User: How can a nanobody grip a mostly helical site where nonpolar side chains lie among charges of both signs? The target is a ferredoxin from Emticicia.

Target sequence: MIPQKYQACIDACADCIVACKDASTEDLKEDDIEMMARSIKLDHDCAAVCILAMQSMASDSELVKQICKLCVEVCTICAEECDKYDYMEQCKICSEACRKCAIECAKM

Starting nanobody: QVQLQESGGGLVQAGGSLRLSCAASGRTSSLKSMAWFRQTPGKEREFVAAILWRGGITLYADSVKGRLTISRGNAKNTVSLQMNVLKPDDTAVYYCAAGESFLVNDVDYWGQGTQVTVSS

Predicted starting complex, target first:
């Protein structure tokens, strides 16, 4: 059984993964892809780290704390980049999801 | 080496407010978070609130959410804890904490603590 102490963080990571993948996909539809390039790369990095964090929490890994430290860092960097494009709905949603995820990971 | 100095504690009646402040000095460039913890006699220190030096992120214990607000102070490496609608259960020694980690429970430096007493 997944420890109850991880459930909020797992849920936040899941939401963040979805938001980051949606944002990267929608951003590729923009005319100025070069403007969005850093945001797209960070979305992929953030989703990848959040997946790793969920897996580590589901297995009660010895490395949960170390992985969550990285997750806080990547989610805050991603959120700050997404804020530059907050007039785009997917970027606004992604920034909010990244910050919620960072909050839950910081509690670990 | 980082030193933490709390101020602002004292006696207040239930329903009242206090504002705590903490200033960090020394080798502060490695700090990634600052936080407040509190301790009542016979219990372990408990997390109250934290602010991360990146991302504009603040977080709170469920027991204080909506009543206590952590924010950056005007001076660099200073944090404040605005404490509103205080209850006798908020009586404790409040400790400033700082960490070189974004995990707020990984405390590297503690202040000496400041007493907050809430009378009924």
């Amino acid at each position: 059984m997944i420890p109850q102490k991880y459930q909020a963080c797992i849920d936040a990571c899941a939401d963040c993964i979805v938001a980051c993948k949606d944002a990267s996909t929608e951003d590729l539809k923009e005319d100025d892809i070069e403007m969005m390039a850093r945001s797209i790369k960070l979305d992929h990095d953030c989703a990848a780290v959040c997946i790793l964090a969920m897996q580590s929490m589901a297995s009660d890994s010895e490395l949960v704390k170390q992985i969550c430290k990285l997750c806080v860092e990547v989610c805050t960097i991603c959120a700050e980049e997404c804020d530059k494009y907050d007039y785009m709905e997917q970027c606004k949603i992604c920034s909010e999801a990244c910050r919620k995820c960072a909050i839950e990971c910081a509690k670990m | 080496q980082v030193q933490l100095q709390e101020s602002g504690g004292g006696l207040v009646q239930a329903g009242g407010s206090l504002r705590l402040s903490c200033a960090a000095s020394g080798r502060t460039s490695s700090l990634k978070s600052m936080a407040w913890f509190r301790q009542t006699p016979g219990k372990e220190r408990e997390f109250v609130a934290a602010i991360l030096w990146r991302g504009g992120i603040t977080l709170y214990a469920d027991s204080v959410k909506g009543r206590l607000t952590i924010s950056r102070g005007n001076a660099k490496n200073t944090v404040s804890l605005q404490m509103n609608v205080l209850k006798p259960d908020d009586t404790a020694v409040y400790y400033c904490a700082a960490g070189e980690s974004f995990l707020v429970n990984d405390v590297d430096y503690w202040g000496q603590g400041t007493q907050v007493t809430v009378s009924s």

Advisor: It has to cover nonpolar surface while accommodating the charges nearby. All structures and outcomes here come from computation, not from experiment.

Initially, the binder's CDR2 loop lies against target Thr76, Ile77 and Ile103, with binder Arg54 forming a salt bridge to target Glu80. CDR3 covers target residues from Lys65 to Glu73 and from Ala106 to Met108.

User: In the binder, what comes of tyrosine in place of Phe102, phenylalanine in place of Asn105 and glutamate in place of Asp106?

Advisor: The modelled interface improves, and this becomes the working design. In CDR3, Tyr102 keeps the packing against target Val72 and Glu73. Phe105 rests on target Lys107, whose backbone the asparagine hydrogen-bonds, and the longer Glu106 shifts a salt bridge from target Lys65 to Lys69. Elsewhere, binder Leu52 and Arg54 gain packing, while Gly55 loses its hydrogen bond to target Arg99. No single mutation can take the credit.

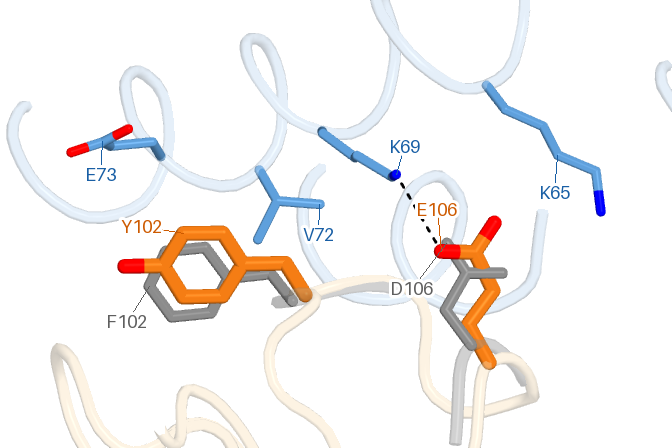
Tyrosine in place of Phe102 and glutamate in place of Asp106, with old side chains gray, new ones orange, and target Lys65, Lys69, Val72 and Glu73 blue. Each close-up shows one of several predicted models, with close polar atoms joined by dashes; a bond that most other predictions lack is treated as absent in the text.

User: What about isoleucine in place of both Ser33 and Leu52?

Advisor: The pair is computed to be favorable and joins the working design. Position 33, in CDR1, makes no lasting target contact either way. In CDR2, Leu52 packs against target Ala106, whereas Ile52 only grazes it and Val72, Thr76 and Ala102. These contacts do not explain the gain.

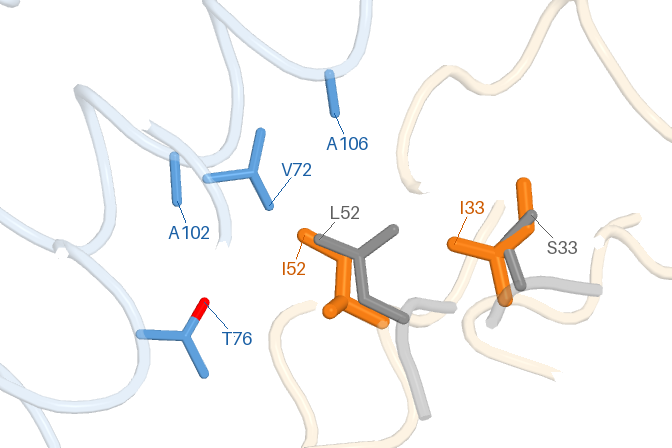
Isoleucine in place of Leu52 and Ser33, with target Val72, Thr76, Ala102 and Ala106.

User: And glutamine in place of Ile52, leucine in place of Tyr102 and phenylalanine in place of Val104?

Advisor: The modelled interface deteriorates sharply, leaving no reliable placement for the binder. In the working design, Val104 lies against target Ala106 and shares a backbone hydrogen bond with it. A bulky ring might disturb that close approach, though either other mutation could be responsible.

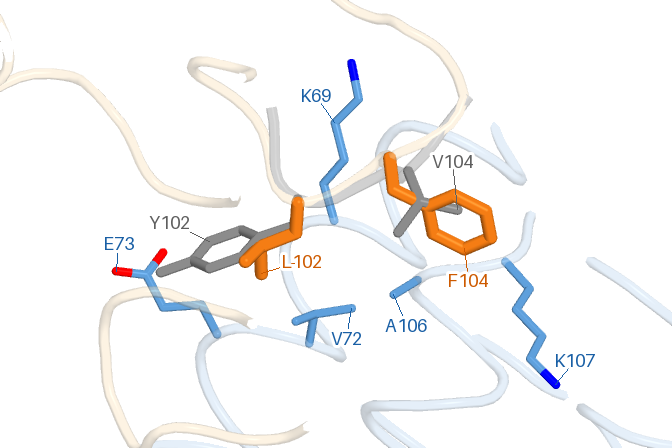
Leucine in place of Tyr102 and phenylalanine in place of Val104, overlaid on the earlier pose with target Val72, Glu73 and Ala106.

User: How does a design fare with lysine in place of Thr58, asparagine in place of Tyr102 and leucine in place of Glu106?

Advisor: It is a far poorer predicted binder, and its new contacts are uncertain. Leucine cannot keep the salt bridge to target Lys69, and asparagine offers target Val72 little nonpolar surface. Those losses plausibly matter more than Thr58's faint contact with target Ile103.

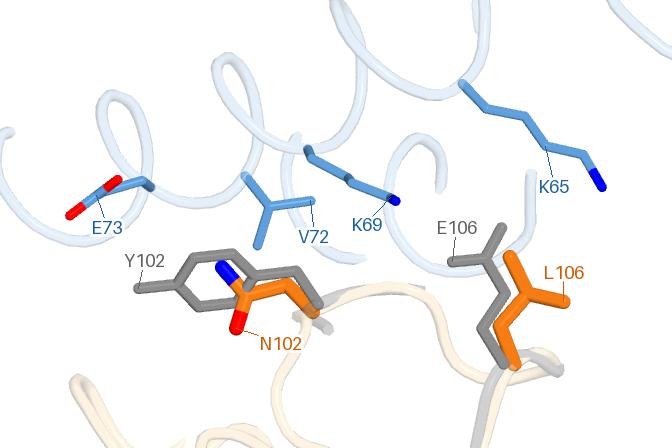
Asparagine in place of Tyr102 and leucine in place of Glu106, overlaid on the earlier pose with target Lys69, Val72 and Glu73.

User: What follows from phenylalanine in place of Ile52 and serine in place of Arg54?

Advisor: This is expected to reduce affinity. Phe52 settles against target Val72 and Ala106, and binder Glu106 gains a salt bridge to target Lys65. But the short serine gives up arginine's bridge to target Glu80 and its packing along Thr76 and Ile77, which probably outweighs those gains.

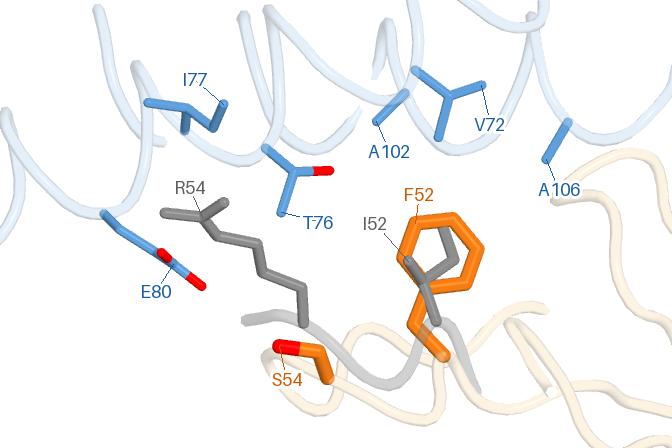
Phenylalanine in place of Ile52 and serine in place of Arg54, with target Val72, Thr76, Ile77, Glu80 and Ala106.

User: And tyrosine in place of both Thr58 and Leu59?

Advisor: The change is computed to be unfavorable. Both CDR2 positions keep their partners: Tyr58 skims target Ile103, and Tyr59 covers target Ile103 and Lys107. Binder Ile52 gains packing, but Ile57 loses it at target Thr76 and Val104 at target Ala106, so the cost may be indirect.

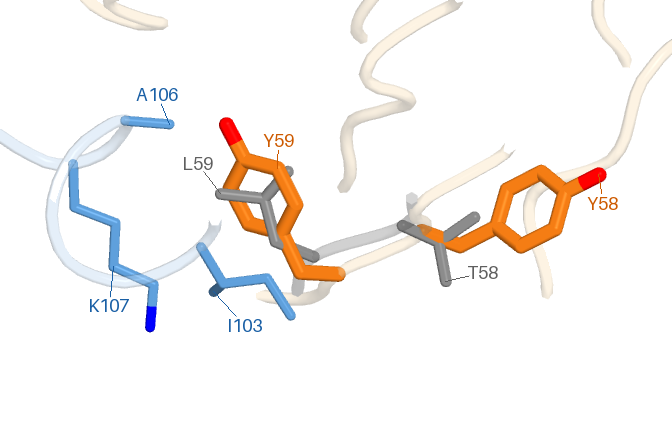
Tyrosine in place of Leu59 and Thr58, with target Ile103, Ala106 and Lys107.

User: What happens with glutamate in place of Arg54 and arginine in place of Glu106?

Advisor: A much poorer predicted binder results, with no dependable arrangement on the target. The original residues pair with target Glu80 and Lys69, respectively, so reversing both charges would likely turn two attractions into repulsions.

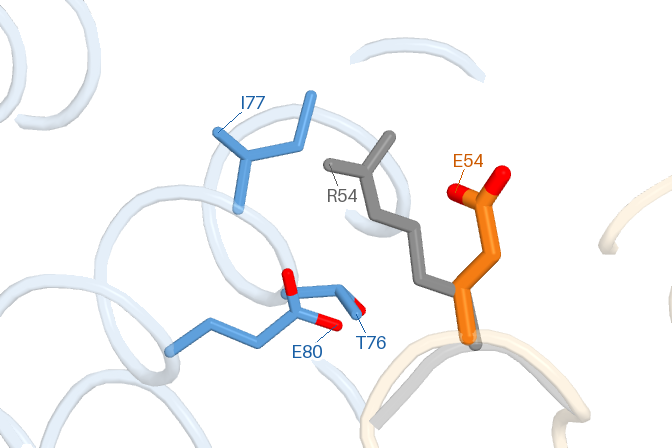
Glutamate in place of Arg54, overlaid on the earlier pose with target Thr76, Ile77 and Glu80.

User: How about aspartate in place of Leu59 and arginine in place of Leu103?

Advisor: The modelled interface deteriorates greatly, although Asp59 gains a salt bridge to target Lys107. In CDR3, Leu103 nestles among target Lys65, Lys69, Ala106 and Met108. Arginine hydrogen-bonds to the Met108 backbone but packs only against the lysines, bringing positive charge near Lys65. Binder Glu106 also loses its bridge to target Lys69. The lysines' hydrocarbon stems seem to suit a nonpolar neighbor better.

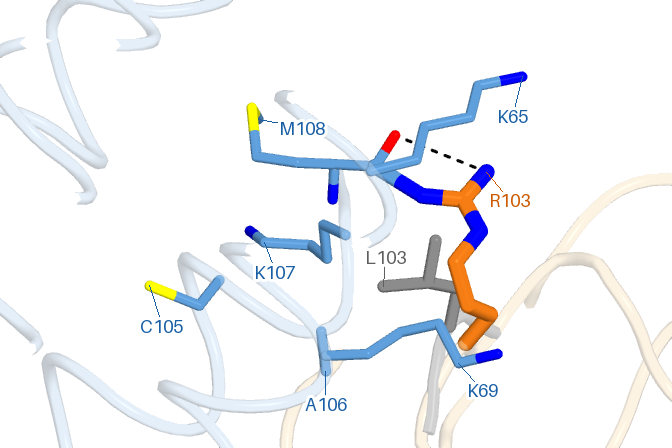
Arginine in place of Leu103, with target Lys65, Lys69, Ala106 and Met108.

User: And glutamate in place of Arg54 with methionine in place of Leu103?

Advisor: Together they are expected to reduce affinity substantially. Methionine keeps most of leucine's contacts, trading target Lys65 for Cys68. Glu54 loses the salt bridge and merely brushes target Thr76 and Glu80, making it the likelier cause.

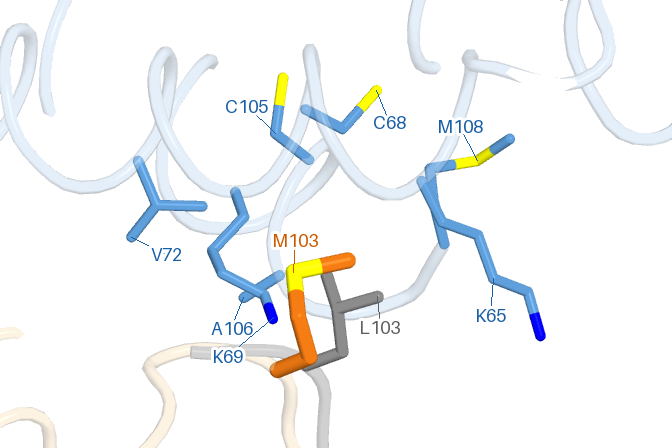
Methionine in place of Leu103, with target Lys65, Cys68, Lys69, Ala106 and Met108.

User: What of threonine in place of Ile52 and lysine in place of Tyr102?

Advisor: That design is computed to be strongly unfavorable and cannot be positioned with confidence. Lysine might seem a match for target Glu73, but it removes the ring covering target Val72, while threonine shrinks the nonpolar surface nearby. Either could contribute.

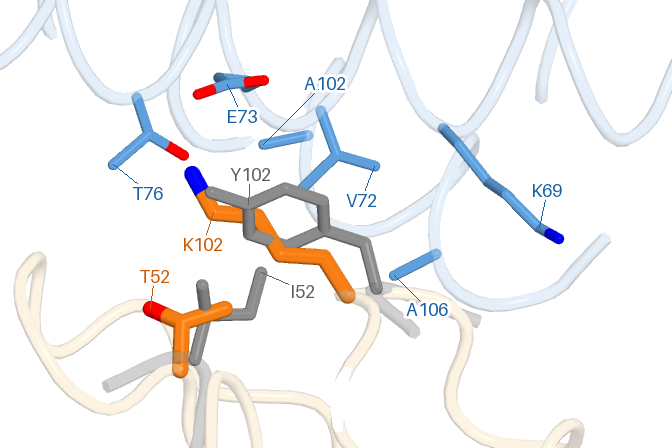
Lysine in place of Tyr102 and threonine in place of Ile52, overlaid on the earlier pose with target Val72, Glu73 and Thr76.

User: And glycine in place of Tyr102 with glutamate in place of Leu103?

Advisor: This is a far poorer predicted binder, with no trustworthy geometry. Glycine has no side chain to lay against target Val72 and Glu73. Glutamate, despite the nearby lysines, would presumably pay to bury its charge beside target Ala106 and Met108.

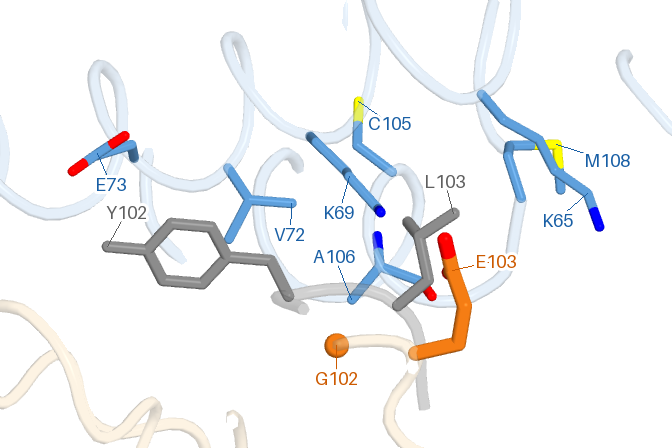
Glutamate in place of Leu103 and glycine in place of Tyr102, with target Lys65, Lys69, Val72 and Met108.

User: What do tryptophan in place of Leu103 and aspartate in place of Phe105 do?

Advisor: The modelled interface deteriorates severely, and the binding mode is unresolved. Tryptophan may be too large for leucine's niche, and aspartate lacks the broad face that phenylalanine sets against target Lys107.

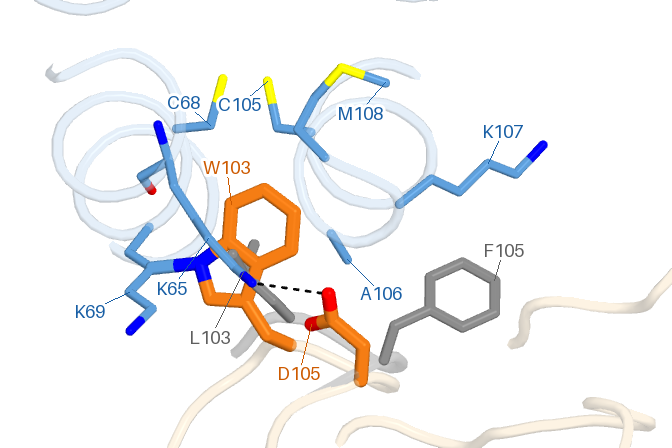
Tryptophan in place of Leu103 and aspartate in place of Phe105, with target Lys65, Lys69, Lys107 and Met108.

User: What about tyrosine in place of Gly55, methionine in place of Leu59 and aspartate in place of Leu103?

Advisor: They are expected to reduce affinity greatly, and no convincing complex emerges. In CDR2, Gly55 hydrogen-bonds through its backbone to target Glu80, a geometry that a large side chain might strain. Aspartate also puts charge where leucine packs, and methionine's effect cannot be separated.

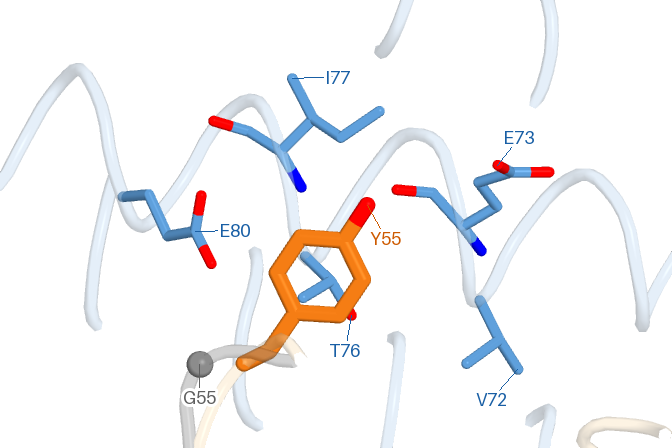
Tyrosine in place of Gly55, overlaid on the earlier pose with target Thr76, Ile77 and Glu80.

User: And tyrosine in place of Gly55 with proline in place of both Ile57 and Leu103?

Advisor: The combination is computed to be highly unfavorable, with its contacts left uncertain. Binder Ile57 normally lies across target Thr76, Arg99 and Ile103. Proline restricts the backbone, so both contact loops may be distorted as well as losing packing.

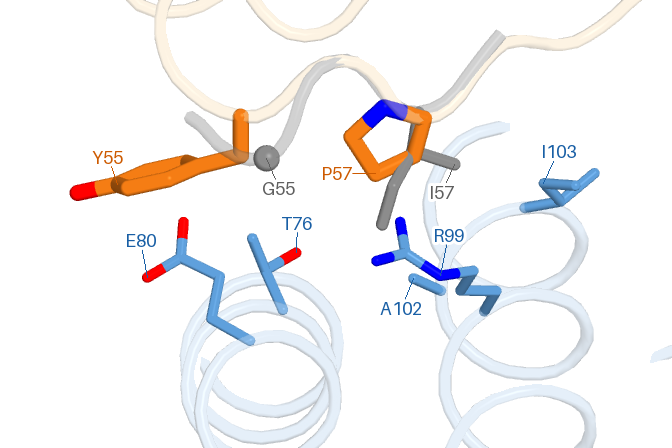
Tyrosine in place of Gly55 and proline in place of Ile57, overlaid on the earlier pose with target Thr76, Glu80, Arg99 and Ile103.

User: How do isoleucine in place of Arg54 and tyrosine in place of Leu103 fare?

Advisor: They give a much poorer predicted binder with no settled orientation. Isoleucine cannot form a salt bridge with target Glu80, and tyrosine may crowd the space between target Lys69 and Met108.

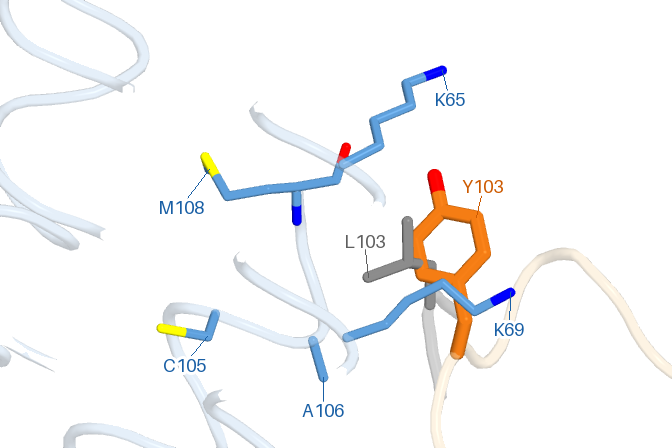
Tyrosine in place of Leu103, overlaid on the earlier pose with target Lys65, Lys69, Ala106 and Met108.

User: And phenylalanine in place of Leu59 with threonine in place of Gly99?

Advisor: These are expected to enhance affinity, and both enter the working design. Phe59 keeps leucine's contacts with target Ile103 and Lys107 and also reaches Ala106. Binder Ile52 gains packing against target Ala102, while Val104 loses it against target Ala106. The ring's wider coverage is a plausible reason, but Thr99, which like glycine has no stable target contact, could help by shaping CDR3.

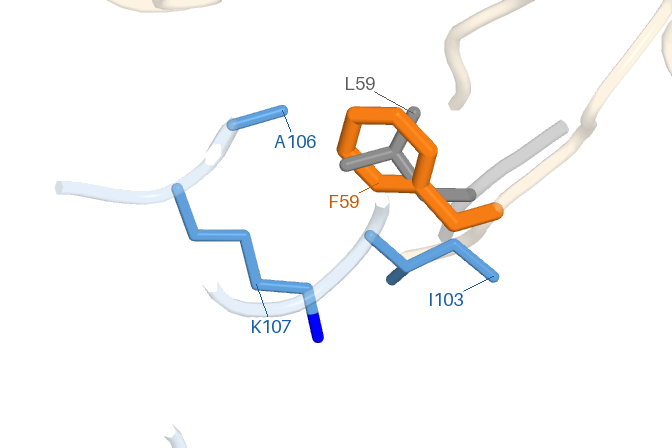
Phenylalanine in place of Leu59, with target Ile103, Ala106 and Lys107.

User: Which design is best overall?

Advisor: The working design, now carrying Ile33, Ile52, Phe59, Thr99, Tyr102, Phe105 and Glu106. It is a far better predicted binder than the starting nanobody, with a confidently modelled interface.

Final sequence: QVQLQESGGGLVQAGGSLRLSCAASGRTSSLKIMAWFRQTPGKEREFVAAIIWRGGITFYADSVKGRLTISRGNAKNTVSLQMNVLKPDDTAVYYCAATESYLVFEVDYWGQGTQVTVSS

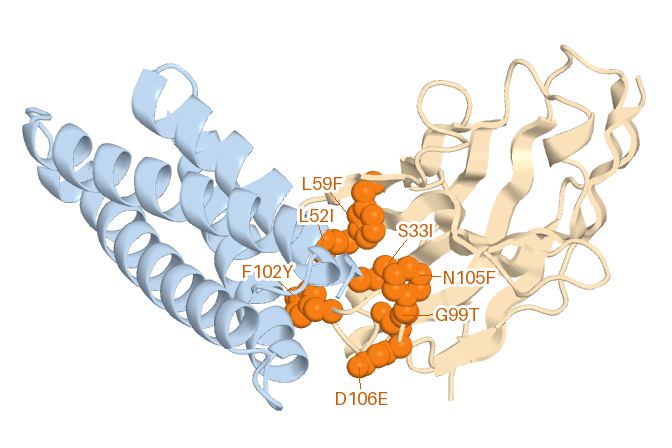
The whole final complex, with the target pale blue, the binder pale orange and side chains that differ from the start as orange spheres.

User: What does this target want from a binder?

Advisor: The predictions favor nonpolar packing flanked by two salt bridges: binder Arg54 to target Glu80, despite target Arg38 nearby, and binder Glu106 to target Lys69. In CDR2, they favor Ile52 against target Ala102, with Ile57 and Phe59 covering target Ile103. In CDR3, they favor an aromatic ring at 102 over target Val72, leucine at 103 between the target's lysines and Met108, Val104's backbone hydrogen bond to target Ala106, and Phe105 along target Lys107.

They disfavor designs that lose Arg54, Gly55, the acid at 106 or the ring at 102, or that put charge, a large ring or proline at binder position 103. Because every design combines mutations, each preference remains an inference.